# Side-chain changes in a minibinder against a bacterial serine peptidase

The target was a bacterial serine peptidase of the prolyl oligopeptidase family.

Target sequence: MNHEATTDRIGAVGFCYGGGVVNHLAVRLPNLGAGVPFYGSAPPLEGVPAIQAPLMIQYAALDERVNAGWPAYKEALDAAGKNYTMHMYEGANHGFHNDTTPRFDEEAAKLAQDRTIAFFNEHLRG

Starting minibinder, 65 residues: SNDVPPIEPKGPNYVILVRLGSPPLDIELEKNSAIVDGVRYEFDPERPTESEIEFVIERARELQQ

Folding the sequences together gives this model.
Amino acid sequence: MNHEATTDRIGAVGFCYGGGVVNHLAVRLPNLGAGVPFYGSAPPLEGVPAIQAPLMIQYAALDERVNAGWPAYKEALDAAGKNYTMHMYEGANHGFHNDTTPRFDEEAAKLAQDRTIAFFNEHLRG
Amino acid sequence: SNDVPPIEPKGPNYVILVRLGSPPLDIELEKNSAIVDGVRYEFDPERPTESEIEFVIERARELQQ
Repeated sequence: MNHEATTDRIGAVGFCYGGGVVNHLAVRLPNLGAGVPFYGSAPPLEGVPAIQAPLMIQYAALDERVNAGWPAYKEALDAAGKNYTMHMYEGANHGFHNDTTPRFDEEAAKLAQDRTIAFFNEHLRG
Repeated sequence: SNDVPPIEPKGPNYVILVRLGSPPLDIELEKNSAIVDGVRYEFDPERPTESEIEFVIERARELQQ
């Protein structure tokens, strides 16, 4: 009975440029199981209605360039009735999850990681 | 413990595809290529961004099969 597309439950997480790729993937692959973009550029907004995956969108509060795209992305998500949450990490810089740079923020990274793991466990079970 | 292992911090420009009960698939994105499991895949230098998105889509679809 459970021989079919339960393997369709693929989660995607990406960071920086990879976060933008996750946003695009959500638009381009409607059966994506869950997406978690970290400080990524918004996808083409005309494609937002095609998103079916739940999204957890992680932003670094000090990342003004990336965050400038959020209001329009949020408006598109809301208008299309999409299932998303957004977390803004106060005091964190772009790249706060990357422990190889001075921008690493251990506390923000741990919280974002815990949230990401919990999110995937919630939405990928099936 | 949970079914999804900790997501290891990586350099910039990664996408990680995740399945419960299986190791994640790490895709390192470079300017004109991607690296998966130590294998480099070269992209069209005139369309690097679209090629990278298409590559990740193809990897996700393969995992869904």

All structures and changes in binding were predicted computationally, and none was measured.

## Trial 1: V15M and E50Y

Binder V15, in the first strand, rested against target G18, V21 and V22, while binder E50, in the helix, had no steady partner. The pair underperformed in silico, and the starting design remained the reference, the best design so far. M15 retained only target V21, and Y50 found no lasting contact. Methionine may have fitted this patch less well than compact valine, although the changes were not separated.

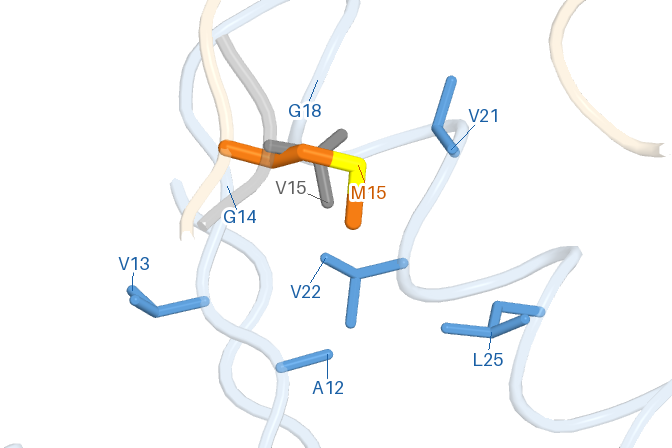
V15M beside target G18, V21 and V22, with the old side chain in gray, the new one in orange and target residues in blue. Throughout, dashed lines are the polar contacts of just the one model drawn; the text follows the consensus of the predictions, so the two can differ.

## Trial 2: I7M and V18D

Binder loop residue I7 made a backbone hydrogen bond to target Q113. Binder V18, in the first strand, paired its backbone with target G11 and touched target F120. Predicted binding was far weaker, and both changes were dropped. The variant could not be placed reliably on the target. Burying a charge beside phenylalanine was a plausible cause, but I7M may have contributed.

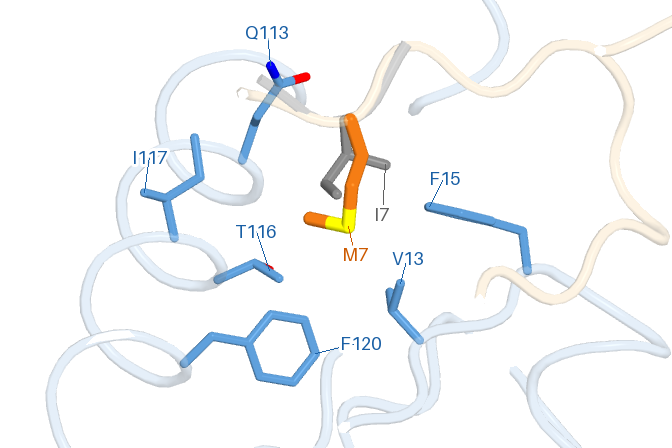
I7M among target V13, F15, Q113 and F120.

## Trial 3: R19V

Binder R19, in the loop after the first strand, lay against target I10. Valine left predicted binding about the same and was not kept. It preserved that contact, suggesting that a nonpolar surface sufficed there in this design.

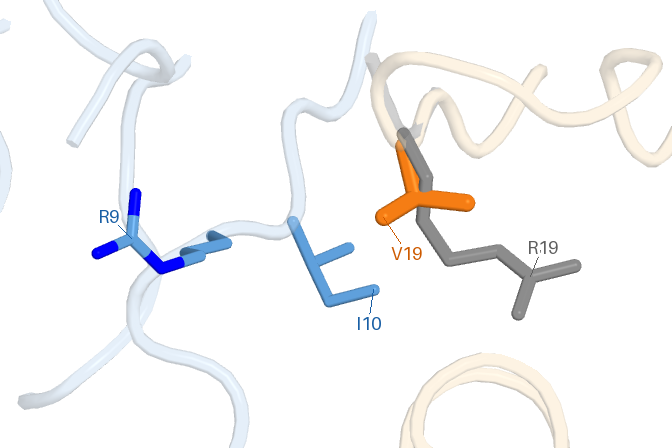
R19V next to target R9 and I10.

## Trial 4: S22R

Binder loop residue S22 had no steady contact with the target. The arginine variant outperformed the reference in silico and replaced it. R22 only grazed target D8, and binder Y14 gained contact with target F15. Attraction to the acidic aspartate may have helped, though so light a contact left the explanation uncertain.

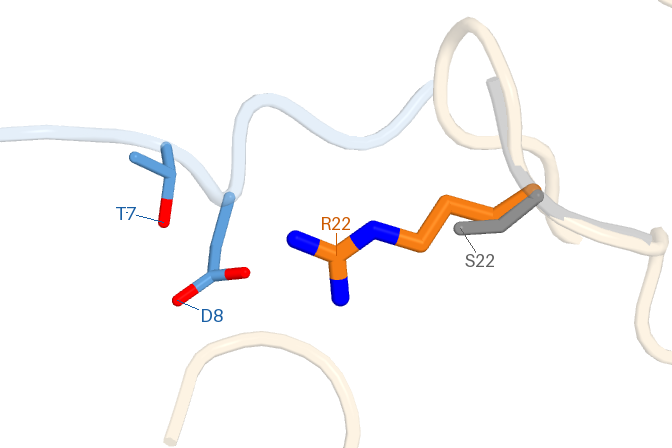
S22R near target T7 and D8.

## Trial 5: L29M

Binder L29, in the second strand, touched target Y17. Methionine performed on a par with the reference in silico and was not retained. It met the same tyrosine while contacts elsewhere came and went, so either hydrophobic side chain appeared adequate.

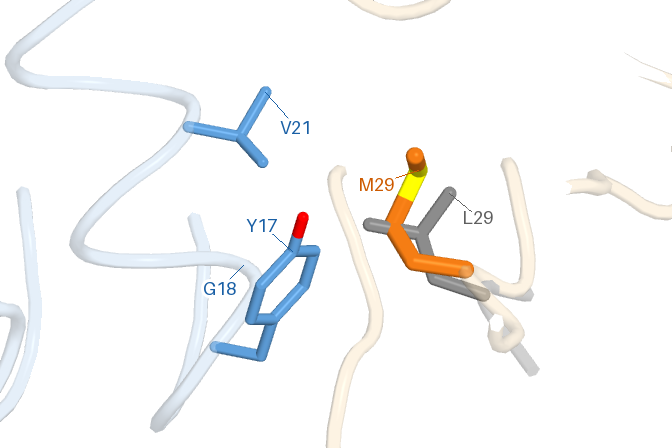
L29M with target Y17, G18 and V21.

## Trial 6: T49L

Binder T49, in the helix, leaned on target Y17 and hydrogen-bonded to it. Predicted binding was essentially unchanged with leucine, and the reference stood. L49 kept the contact without the hydrogen bond, and binder E50 gained a salt bridge to target R28. The hydrogen bond seemed dispensable, or its loss was offset.

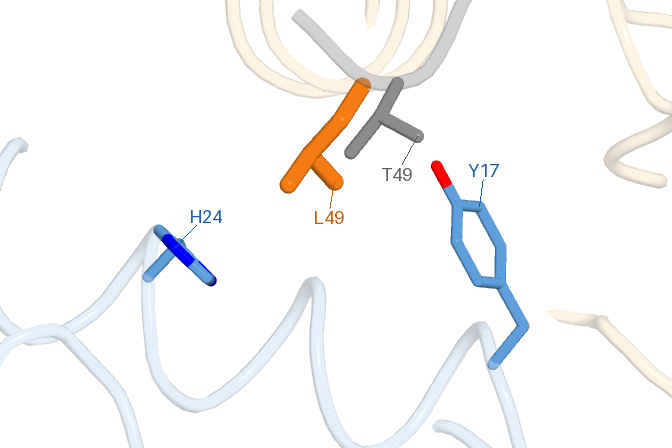
T49L beside target Y17 and H24.

## Trial 7: R19E and I57M

In the current reference, binder R19 formed a salt bridge with target D8 and touched target I10. Binder I57, in the helix, met target L25 and R28. Together the changes weakened predicted binding and were discarded. M57 kept the same partners, whereas E19 kept only target I10, and binder I7 lost its hydrogen bond to target Q113. Repulsion between glutamate and target D8 was a plausible cost, though neither change was tested alone.

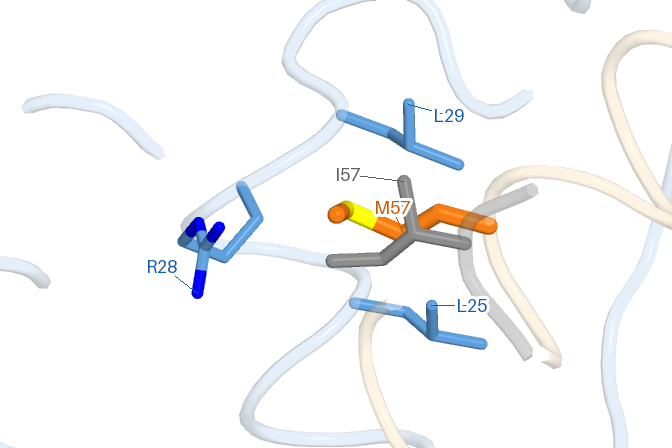
I57M against target L25, R28 and L29.

## Trial 8: S1Y

The binder's first residue, S1, brushed target R125. Tyrosine underperformed in silico and was not kept. It made no steady contact, while binder V18 gained contact with target L124 and binder R19 hydrogen-bonded to the backbone of target T7. These contacts did not explain the decline.

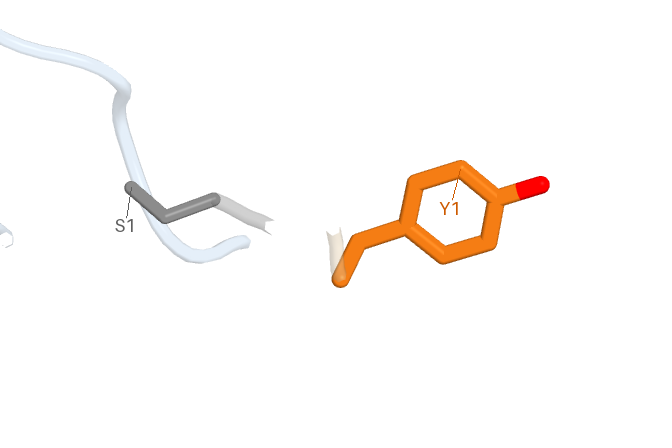
S1Y, with the old binder laid onto the new pose and no target residue close enough to draw.

## Trial 9: D3E

Binder D3, in the N-terminal loop, formed a salt bridge with target R125. Glutamate made no clear difference to predicted binding, so aspartate stayed. E3 only skimmed target N121 and R125, which suggested that the salt bridge contributed little.

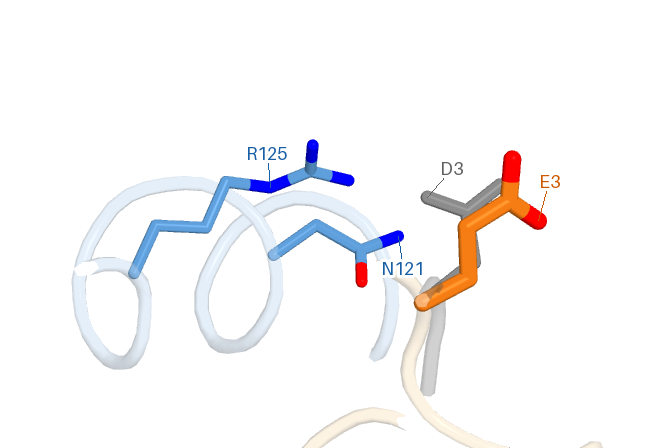
D3E near target N121 and R125.

## Trial 10: D3T

Threonine at the same binder position removed the charge that had paired with target R125. The variant roughly matched the reference in silico and was set aside. T3 rested against target N121, and binder N2 gained a backbone hydrogen bond to target R125. A negative charge here appeared unnecessary.

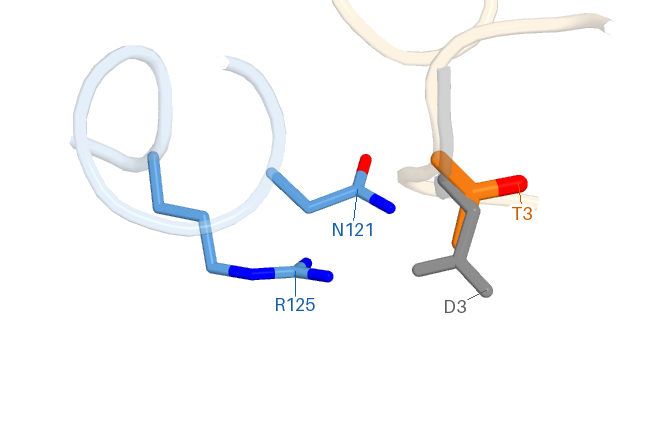
D3T alongside target N121 and R125.

## Trial 11: D3Q and R19Y

Binder D3 and R19 formed salt bridges with target R125 and D8, respectively. With both replaced, predicted binding was weaker, and the reference was retained. Q3 hydrogen-bonded to target N121 and R125, while Y19 touched target I10 without a salt bridge. Since other changes at binder position 3 had been tolerated, losing the pairing with target D8 seemed the likelier cause, but it was not isolated.

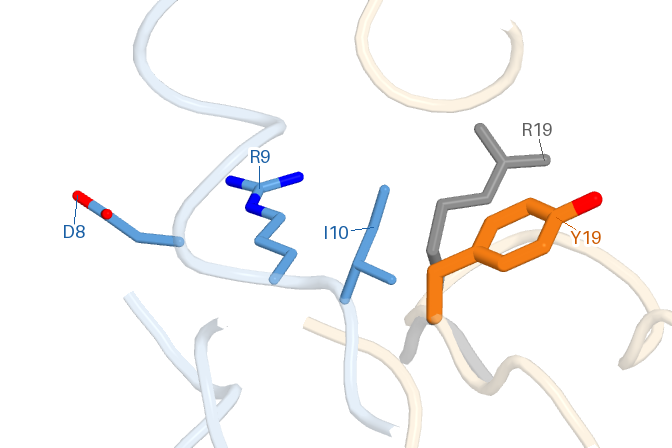
R19Y beside target D8, R9 and I10.

## Trial 12: T49L and I57R

On the binder helix, T49 hydrogen-bonded to target Y17, and I57 lay against target L25 and R28. Predicted binding stayed about level, and neither change was carried forward. L49 made only glancing contact with the tyrosine. R57 lost target L25 but stayed against target R28 and hydrogen-bonded to its backbone, perhaps trading a nonpolar contact for a polar one of similar value.

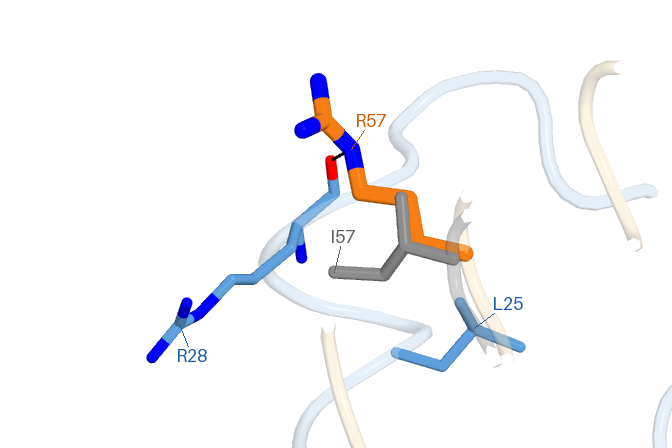
I57R with target L25 and R28.

## Trial 13: E52A and A60I

Binder E52 touched and hydrogen-bonded to target Y17, while binder A60, farther along the helix, scarcely reached target I10 and L29. This variant outperformed in silico and became the reference. A52 still touched the tyrosine, and I60 settled against target I10, L25 and L29. Binder I57 also reached target L29. The larger side chain at position 60 probably filled a hydrophobic gap, although removing the glutamate may also have helped.

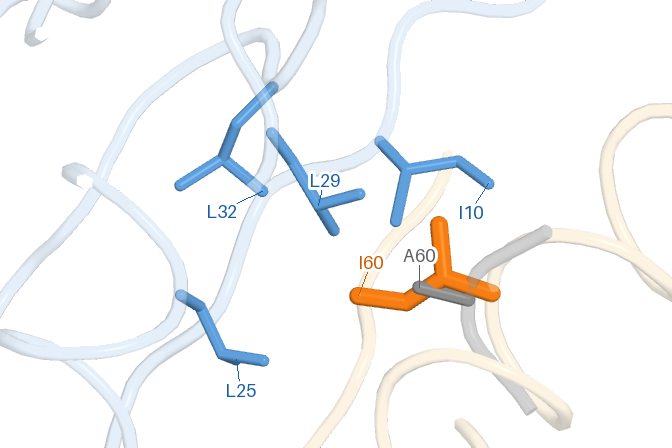
A60I among target I10, L25, L29 and L32.

## Trial 14: I53M

Binder I53, in the helix, contacted target V21 and H24. Methionine gave weaker predicted binding and was rejected. M53 kept those partners and extended to target L25 and R28, but binder V56 lost target V21 and binder V18 lost target L124. The longer, more flexible side chain may have disturbed the surrounding fit despite its wider reach.

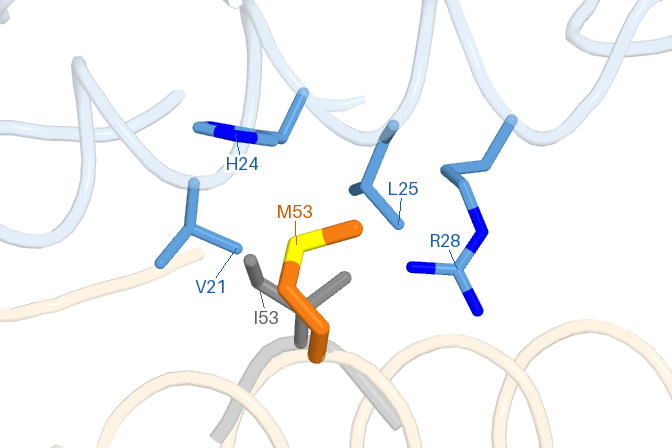
I53M against target V21, H24, L25 and R28.

## Trial 15: D3N and V18I

Binder D3 now lay only loosely against target N121 and R125. Binder V18 paired with the backbone of target G11 and touched target F120 and L124. In silico the variant was comparable to the reference, which stayed in place. N3 remained peripheral, and I18 kept the valine's interactions while also resting on the glycine. Position 18 appeared to accommodate a slightly larger β-branched hydrophobic residue.

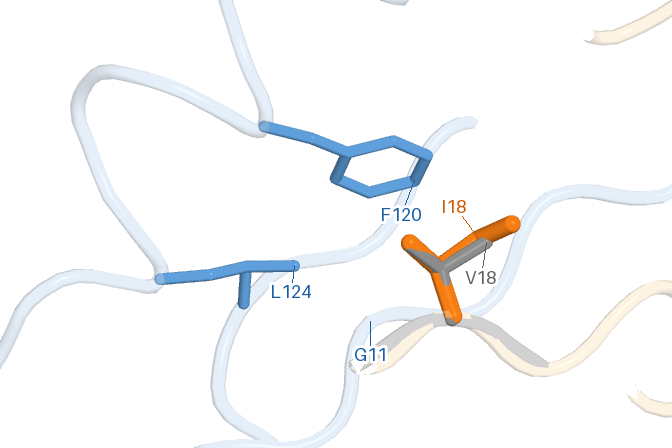
V18I beside target G11, F120 and L124.

## Trial 16: P9A and Q64V

Binder loop residue P9 touched target H97, D99 and F104, and binder Q64, near the helix end, met target I10. Predicted binding hardly moved, and the pair was not kept. A9 contacted target F15 and H97, V64 retained target I10, and binder G11 gained a backbone hydrogen bond to target H97. The loop may have adjusted to compensate for the missing proline ring.

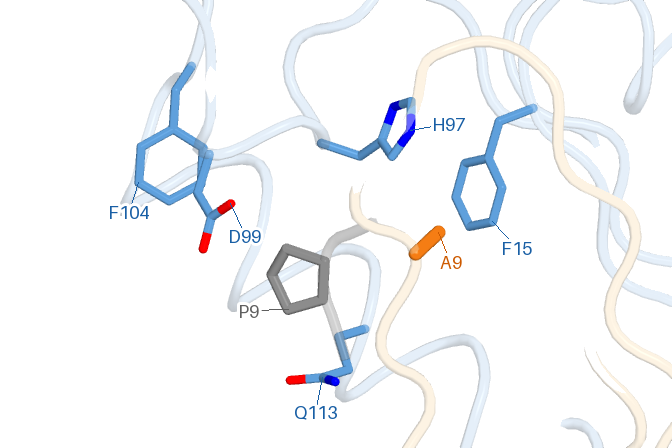
P9A with target F15, H97, D99 and F104.

## Trial 17: Y14S and I16V

In the first strand, binder Y14 and I16 paired their backbones with target F15 and V13, respectively, and I16 also pressed against that valine. Predicted binding was stronger, making this variant the reference. Both backbone pairings persisted, although V16 lost the additional contact. Binder I7 gained contact with target F15 and Q113 while leaving target F120. Smaller strand side chains may have let the N-terminal loop settle differently, but neither change could be credited alone.

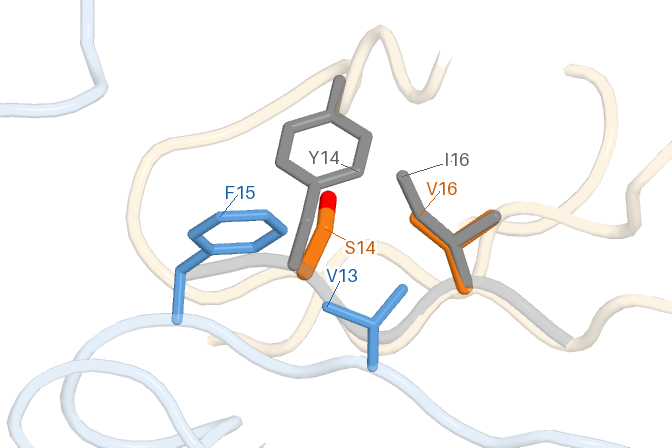
Y14S and I16V opposite target V13 and F15.

## Trial 18: N13Y and Q64M

Binder loop residue N13 touched target Y17 and hydrogen-bonded to its backbone, while binder Q64 contacted target I10. The changes had no appreciable effect on predicted binding and were not adopted. Y13 lay against target C16 and Y17 without the hydrogen bond, and M64 met target I10 and N31. The added contact may have balanced the lost bond.

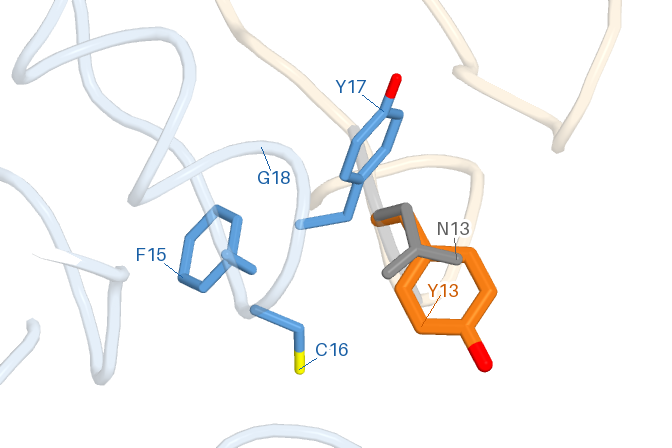
N13Y near target F15, C16, Y17 and G18.

## The final design

The best design was that of trial 17, carrying Y14S, I16V, S22R, E52A and A60I. It far outperformed the starting design in silico, and its interface was predicted with confidence.

Final sequence: SNDVPPIEPKGPNSVVLVRLGRPPLDIELEKNSAIVDGVRYEFDPERPTESAIEFVIERIRELQQ

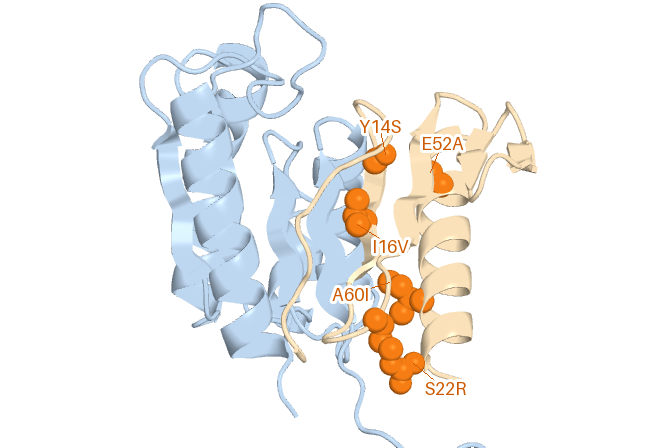
The whole final complex, with the target in pale blue, the binder in pale orange and side chains that differ from the start as orange spheres.

## What the predictions favored

The predictions favored a binder strand whose positions 14, 16 and 18 paired with the backbone of target F15, V13 and G11. Serine at binder position 14 and valine at 16 did well together. Valine at 15 suited the patch around target V21, and either valine or isoleucine at 18 suited target F120. Binder V4, I7 and L20 supplied flanking nonpolar contacts.

On the binder helix, the favored face was aliphatic, with I53, V56, I57 and I60 covering target I10, V21, L25 and L29. Isoleucine at 60 was favored in combination with alanine at 52. Positive charge near target D8 also appeared useful, and binder R22 supplied that salt bridge in the final design. Binder positions 3, 9, 13, 29, 49 and 64 tolerated substitutions without a predicted gain.

The predictions argued against methionine at binder position 53 and tyrosine at 1. With less certainty, because they came in paired changes, they also disfavored aspartate at 18, methionine at 15, and glutamate or tyrosine at 19.